# Mutating a minibinder against an AAA family ATPase

The target is an AAA family ATPase.

Target sequence: MSLIILTGASGSGKTAIAQAIARDHARRLAVYHFDSIGVPSLDAMVRDHGSPEAWQRDKTIEWLERLVPQAQKGRGVLFEGQMRPSFVVEAAVVTRADDYRLILIDCDDATRRHRLSAERGQPELADANMMNWAAYLRREAHAFGLEILDTSHLSLEQSAGTVLKYLLD

Starting binder sequence: MEFKLKLEMKVSRKELIKILRAFMGAAFDDDNDSYVISMRRKPDDDDYKVYIEFVFEGDDYDDLRKVMAKILNELLDFQ

This is the structural model for those sequences.
């Protein structure tokens, strides 16, 4: 598998997984983070793209335009963010990506609250809006029949190991 | 009662993009999570086969009728 895409709401562990893989496998894999391009203000998103949703859709396409050619040349590529599964599927159709894997990195609400508040020091993110967002991404993952990696009872090492197996298969 | 509606289409890549955008906008307007969409393309075929399955569970036929009418209207408005 040349291209693996991890999506999920804050607190799922997806960024930590990608960072752990990047530290241990930098010579063999290219690891990318959606937010590395910066996140503009809401006003800029509306002005330049019409809405935050349209901004994310457009940027997901731009990301895959950059990443799909690398994966087609045989480079292992891991890409993570909070993209809606539907935007990733659309971007894959636009960029003619035939061989990729999209995985939802997920956890239950209790685990997410604990990780955001206690481990990351971001209790303001551990609110109903974040839980609703996680549930929405789960709905889309089910709608597209995506693989879901539930990290609620997995260590970082176990979760990263599972993702690595997909990259090496 | 479980009721299934299955749609199968063969569409171009441009049409698939339109279907994806329209369907996601329409299907996620309420809390009904009872659909699955999949697509596949054979290596020697430029077109996609798209499968959309709607699964409804419940005892209220009026609610089922409303959901079905909404889905069909959104798909027909695709044109």

All structures here are computed, and the effect of each mutation is inferred from those predictions rather than measured.

## Step 1: Leu16→Pro + Leu20→Met + Phe28→Val

These mutations make the modelled interaction much weaker, and the starting design stays. Originally, Leu16 and Leu20 on the binder's first helix cover the target's Val89, Glu90, Val93 and Phe144, while the binder's loop residue Phe28 lies against target Tyr136, Arg139 and Glu140. The variant cannot be placed reliably on the target. Proline tends to disrupt helices, making it a likely culprit, though its effect is not isolated.

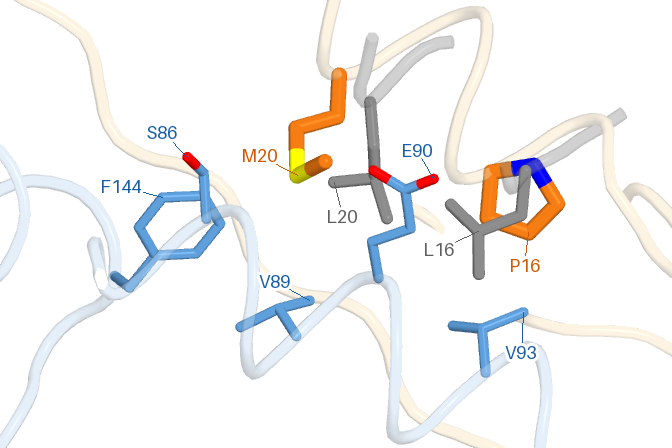
Leu20→Met and Leu16→Pro near target Val89, Glu90, Val93 and Phe144, with old side chains in gray, new ones in orange and target residues in blue. Only one of the repeated predictions is pictured each time, with dashes for its possible hydrogen bonds; the discussion ignores those that don't recur across predictions.

## Step 2: Arg21→Asn + Phe28→Tyr

This pair is predicted to weaken binding and is dropped. Arg21, on the binder's helix, forms a salt bridge with target Glu90, which the shorter, neutral asparagine hardly reaches. Tyr28 only grazes target Arg139, and the binder's Met24 trades target Glu140 and Phe144 for Phe87. Either the lost charge pair or the altered packing could account for the decline.

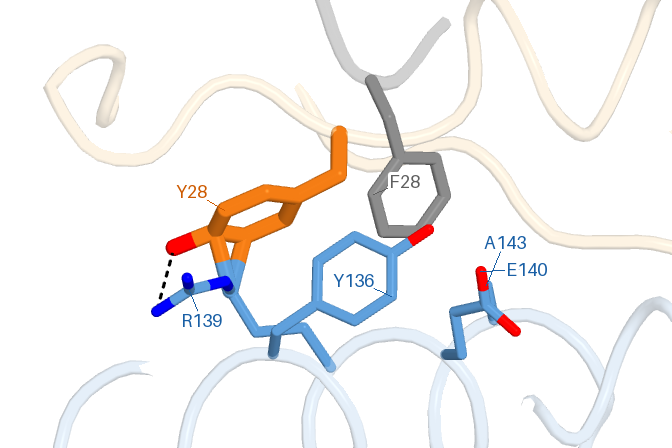
Phe28→Tyr beside target Tyr136, Arg139, Glu140 and Ala143.

## Step 3: Phe28→Glu + Met39→Leu

Predicted binding stays about the same, so neither mutation is kept. Glu28 exchanges the aromatic ring's contacts for a salt bridge with target Arg84. On the binder's second strand, Met39 rests against target Val89 and Phe144, whereas leucine only brushes Val89 and Val93. The binder's Leu20 also loses some packing. Gains and losses may cancel, or may each matter little.

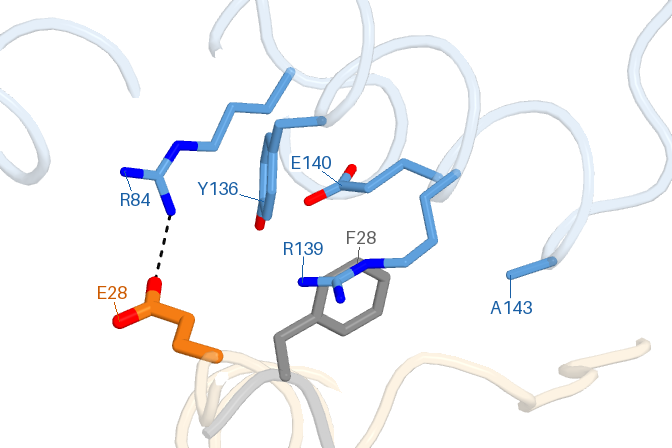
Phe28→Glu with target Arg84, Tyr136, Arg139 and Glu140.

## Step 4: Leu16→Asp + Asp30→Gln + Asp31→Met

The modelled interaction gets much weaker, and the variant is discarded with its position on the target uncertain. Aspartate puts a charge where the binder's Leu16 meets the hydrophobic target Val93, which is probably costly. The loop mutations may contribute too, since the binder's Asp30 originally makes a backbone hydrogen bond to target Arg139 and Asp31 skims the same residue.

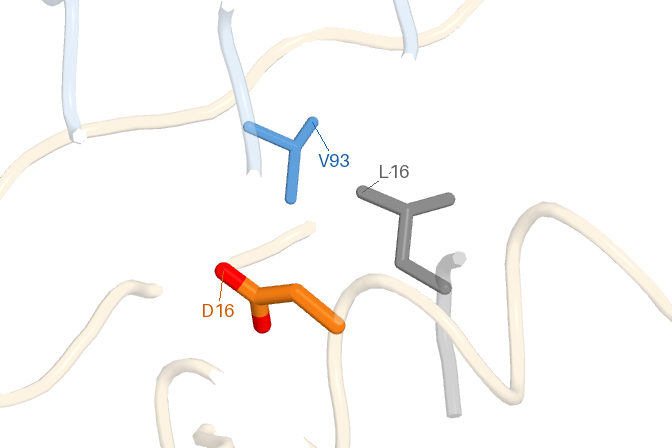
Leu16→Asp next to target Val93.

## Step 5: Arg13→Lys

This single mutation is predicted to weaken binding greatly, leaving the starting design in place. Arg13, on the binder's helix, lies against target Val93 and Arg96 and hydrogen-bonds to the Val93 backbone. Lysine keeps the charge but has less reach and fewer hydrogen-bond donors. That may matter in this sequence, but with no dependable model of the complex, the contacts cannot explain so large a drop.

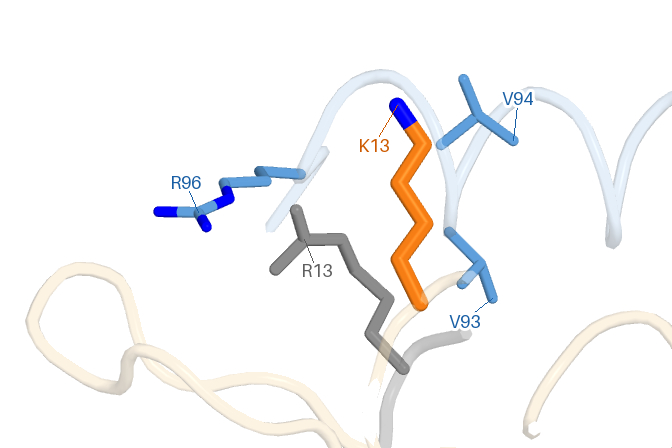
Arg13→Lys near target Val93, Val94 and Arg96.

## Step 6: Leu20→Lys + Asp33→Asn + Tyr48→Phe

The result is a much weaker modelled interaction, with no clear binding arrangement, and nothing is carried forward. The binder's Leu20 sits against target Val89, Glu90 and Phe144, a largely hydrophobic spot where lysine's charge is probably hard to bury despite the nearby glutamate. The other mutations cannot be ruled out: Tyr48, on the binder's third strand, contacts target Val93, although the loop residue Asp33 has no consistent partner.

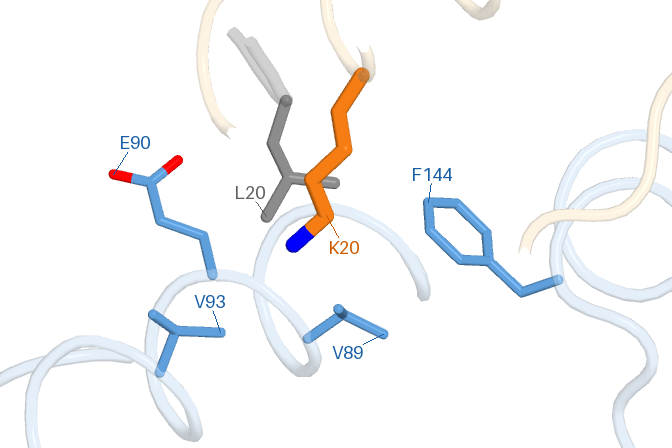
Leu20→Lys, with the variant overlaid on the earlier design's pose, near target Val89, Glu90, Val93 and Phe144.

## Step 7: Phe28→Gln

Predicted binding is essentially unchanged, and the mutation is not adopted. Glutamine gives up the ring's packing against target Tyr136, Arg139 and Glu140 for glancing contact with Arg84 and Tyr136. Because this mutation comes alone, it suggests that the binder's Phe28 contributes little, however well seated it looks.

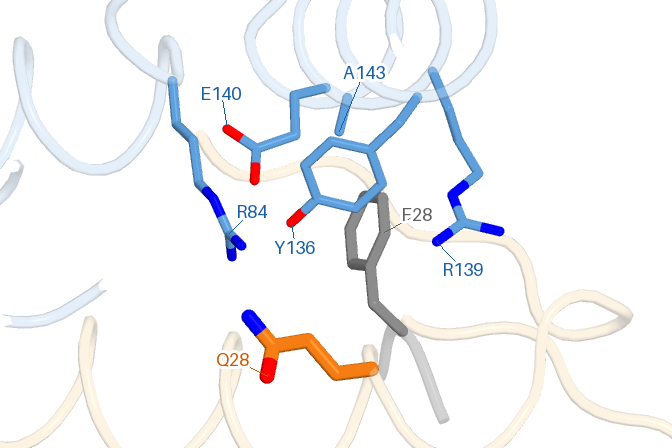
Phe28→Gln among target Arg84, Tyr136, Arg139 and Glu140.

## Step 8: Val36→Thr

The modelled interaction gets stronger, making this the best design so far. Val36, on the binder's second strand, only skims target His142 and Ala143, while threonine settles against Ala143. Threonine keeps valine's strand-friendly branched shape and adds a hydroxyl. It may help seat the strand where the binder's neighbouring Ile37 makes a backbone hydrogen bond with Ala143.

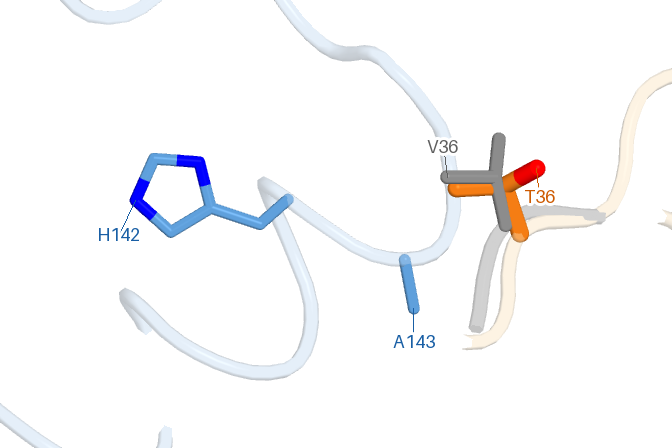
Val36→Thr beside target His142 and Ala143.

## Step 9: Met24→Leu

Made on the Thr36 design, this mutation is predicted to weaken binding, so methionine stays. From the binder's helix, Met24 reaches target Ser86, Glu140 and Phe144, while leucine keeps only Ser86. Contacts also shuffle along the helix, with the binder's Ile17 losing target Glu90 and Arg13 gaining Val94. Both side chains are hydrophobic, so methionine's longer, flexible shape probably makes the difference.

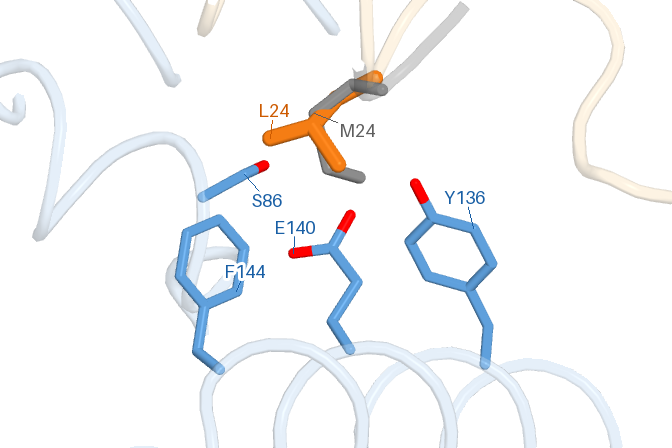
Met24→Leu with target Ser86, Tyr136, Glu140 and Phe144.

## Step 10: Arg13→Lys + Leu20→Ile + Tyr35→Arg

Together these strengthen the modelled interaction, and all three join Thr36 in the best design so far. The binder's Lys13 keeps contact with target Val93 and Arg96, and adds both packing and a hydrogen bond to the backbone at Val94. Ile20 covers the same target residues as leucine, and Arg35 on the second strand, like the tyrosine it replaces, only grazes target Ala143. Elsewhere, the binder's Met24 trades target Ser86 for Ala143, and Phe28 leaves the interface.

Arg13→Lys alone sharply weakens predicted binding in step 5, so its effect appears to depend on the surrounding sequence. Ile20, Arg35 or the inherited Thr36 could each be responsible.

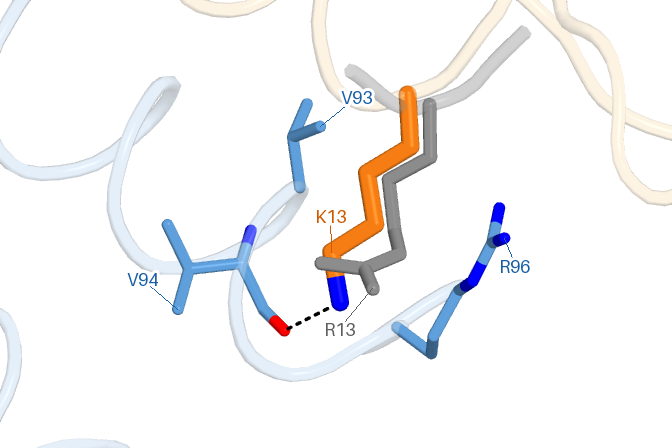
Arg13→Lys alongside target Val93, Val94 and Arg96.

## Step 11: Ile17→Leu + Phe23→Leu

Binding is predicted to weaken sharply, and the step 10 design stands. On the binder's helix, Ile17 fits against target Glu90, Val93 and Val94, and Phe23 now meets target Phe144. The variant has no trustworthy docked position. Leucine changes the branching at one site and removes an aromatic ring at the other, suggesting that at least one needs a particular shape as well as hydrophobicity.

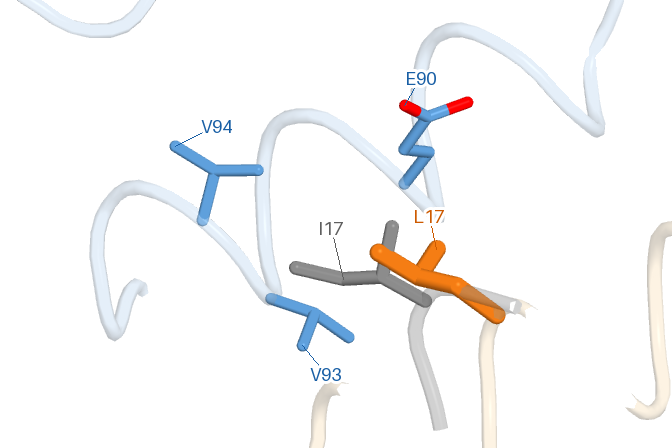
Ile17→Leu, with the variant overlaid on the earlier design's pose, near target Glu90, Val93 and Val94.

## Step 12: Ile37→Leu

The modelled interaction holds about steady, and isoleucine is retained. Either residue on the binder's second strand rests against target Phe144 and forms a backbone-to-backbone hydrogen bond with target Ala143. The swap is probably tolerated because that bond does not involve the side chain, and leucine supplies similar hydrophobic contact.

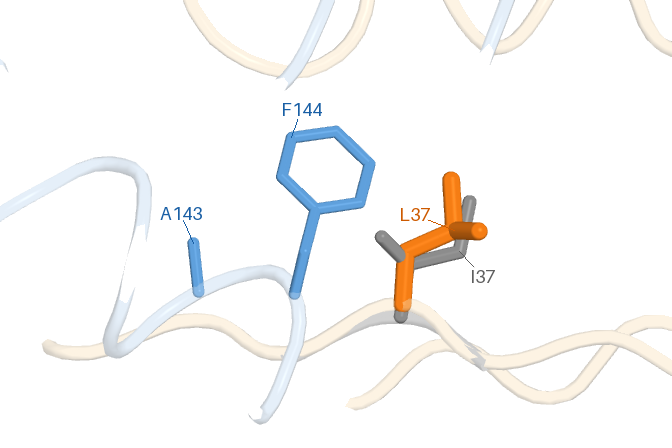
Ile37→Leu next to target Ala143 and Phe144.

## Step 13: Ile17→Leu + Phe23→Leu + Met24→Gln

This combination leaves the modelled interaction much weaker and is set aside. The binder's Leu17 keeps target Val93 and Val94 but loses Glu90, and Leu23 has no lasting contact. Gln24 leaves target Glu140, Ala143 and Phe144 for Ser86 and Phe87, hydrogen-bonding to the Ser86 backbone and to Glu90. These polar contacts do not rescue the pair from step 11, perhaps because positions 23 and 24 both stop covering target Phe144.

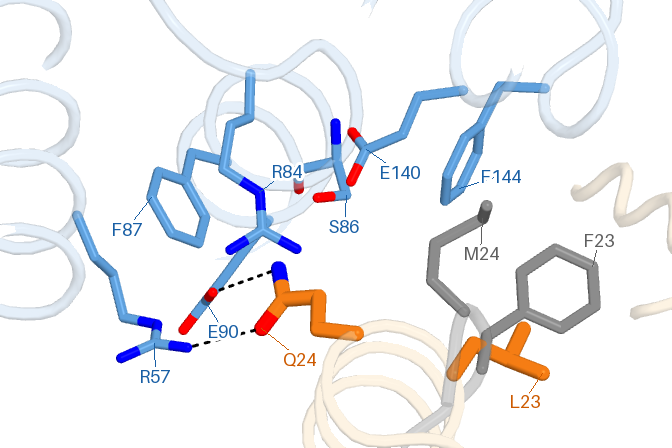
Met24→Gln and Phe23→Leu among target Ser86, Phe87, Glu90, Glu140 and Phe144.

## Step 14: Lys4→Arg + Ile17→Leu + Phe23→Leu

Predicted binding falls far below that of the best design so far, and these mutations are dropped. Lys4, on the binder's first strand, has no regular contact with the target, and the variant cannot be positioned with confidence. The two leucines, shared with steps 11 and 13, are the likely cause, though they are never tested separately.

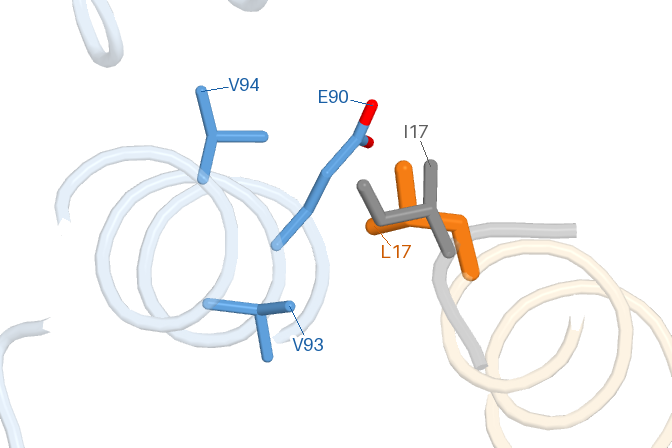
Ile17→Leu beside target Glu90, Val93 and Val94.

## Step 15: Ala27→Gly + Phe28→Glu

This pair is predicted to strengthen binding, and both mutations enter the best design so far. Neither binder loop position contacts the target consistently, before or after, so direct contacts do not explain the gain. The binder's nearby Met24 does gain contact with target Arg139. A more flexible, more polar loop might let the helix settle better, but that is conjecture.

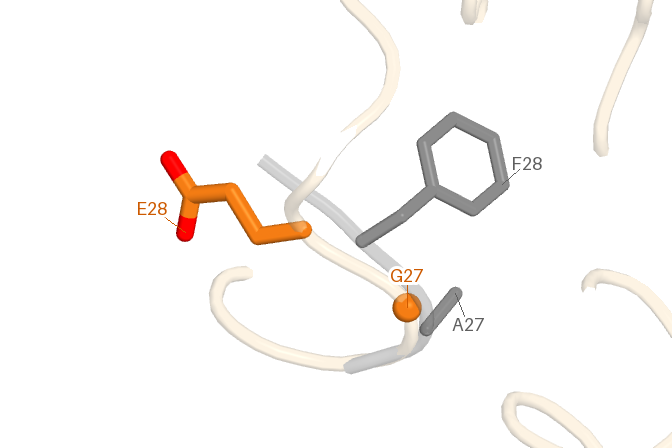
Ala27→Gly and Phe28→Glu, with no target residue near enough to be drawn.

## Step 16: Met24→Trp + Arg35→Gln

The modelled interaction becomes much weaker, so the step 15 design remains. The binder's Met24 lies among target Arg139, Glu140, Ala143 and Phe144, whereas Arg35 is only at the fringe of Ala143. No reliable complex emerges for the variant. Tryptophan's large, rigid ring plausibly fails to fit methionine's space, although Gln35 may share the blame.

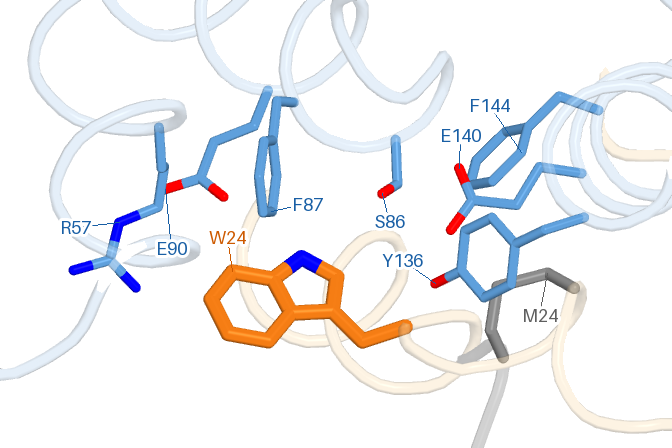
Met24→Trp near target Ser86, Phe87, Glu90, Tyr136, Glu140 and Phe144.

## Step 17: Arg21→Lys + Arg41→Tyr

These mutations are predicted to weaken binding greatly and are not kept. The binder's Lys21 loses the salt bridge to target Glu90 while staying near the like-charged Arg57. In a binder loop, Tyr41 gives up arginine's salt bridge to target Asp98, instead lying against Val89 and Val93 and hydrogen-bonding to Tyr100. The binder shifts on the target, and its new contacts apparently do not make up for the lost charge pairs.

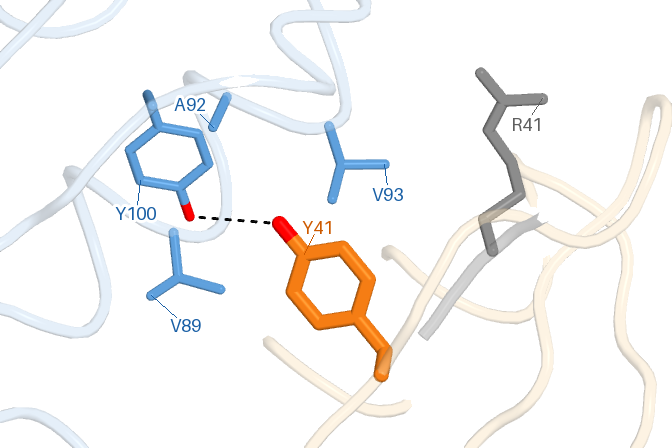
Arg41→Tyr, with the old binder overlaid on the new pose, near target Val89, Ala92, Val93 and Tyr100.

## What this target wants from a binder

The best design overall comes from step 15, and its modelled interaction is much stronger than the starting design's. It carries Arg13→Lys + Leu20→Ile + Ala27→Gly + Phe28→Glu + Tyr35→Arg + Val36→Thr.

Final binder sequence: MEFKLKLEMKVSKKELIKIIRAFMGAGEDDDNDSRTISMRRKPDDDDYKVYIEFVFEGDDYDDLRKVMAKILNELLDFQ

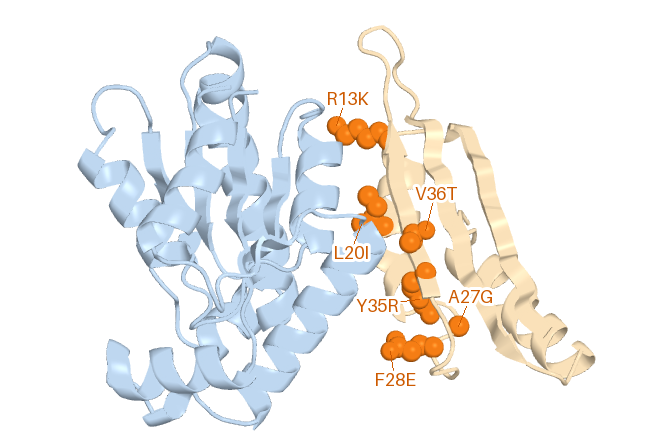
The final complex, with the target in pale blue, the binder in pale orange and side chains that differ from the start as orange spheres.

The predictions favor a binder helix with a closely fitted hydrophobic face over target Val89, Val93, Val94 and Phe144. That means leucine at binder position 16, isoleucine at 17, isoleucine or leucine at 20, phenylalanine at 23 and a long, flexible methionine at 24. Beside the helix, they favor a strand that hydrogen-bonds to the backbone of target Ala143, with threonine at 36 and either isoleucine or leucine at 37.

Around this core, the favored design keeps Arg21 and Arg41 for salt bridges to target Glu90 and Asp98, and Tyr48 for hydrogen bonds to target Val93 and Arg96. Binder position 13 reaches the target backbone with a long basic side chain, but whether lysine serves depends on the rest of the sequence. Loop position 28 needs no aromatic ring and accepts polar residues.

The predictions disfavor leucine at binder position 24. On the less direct evidence of combined mutations, they also argue against proline or aspartate at 16, lysine at 20, tryptophan at 24, leucines at both 17 and 23, and giving up the salt bridges.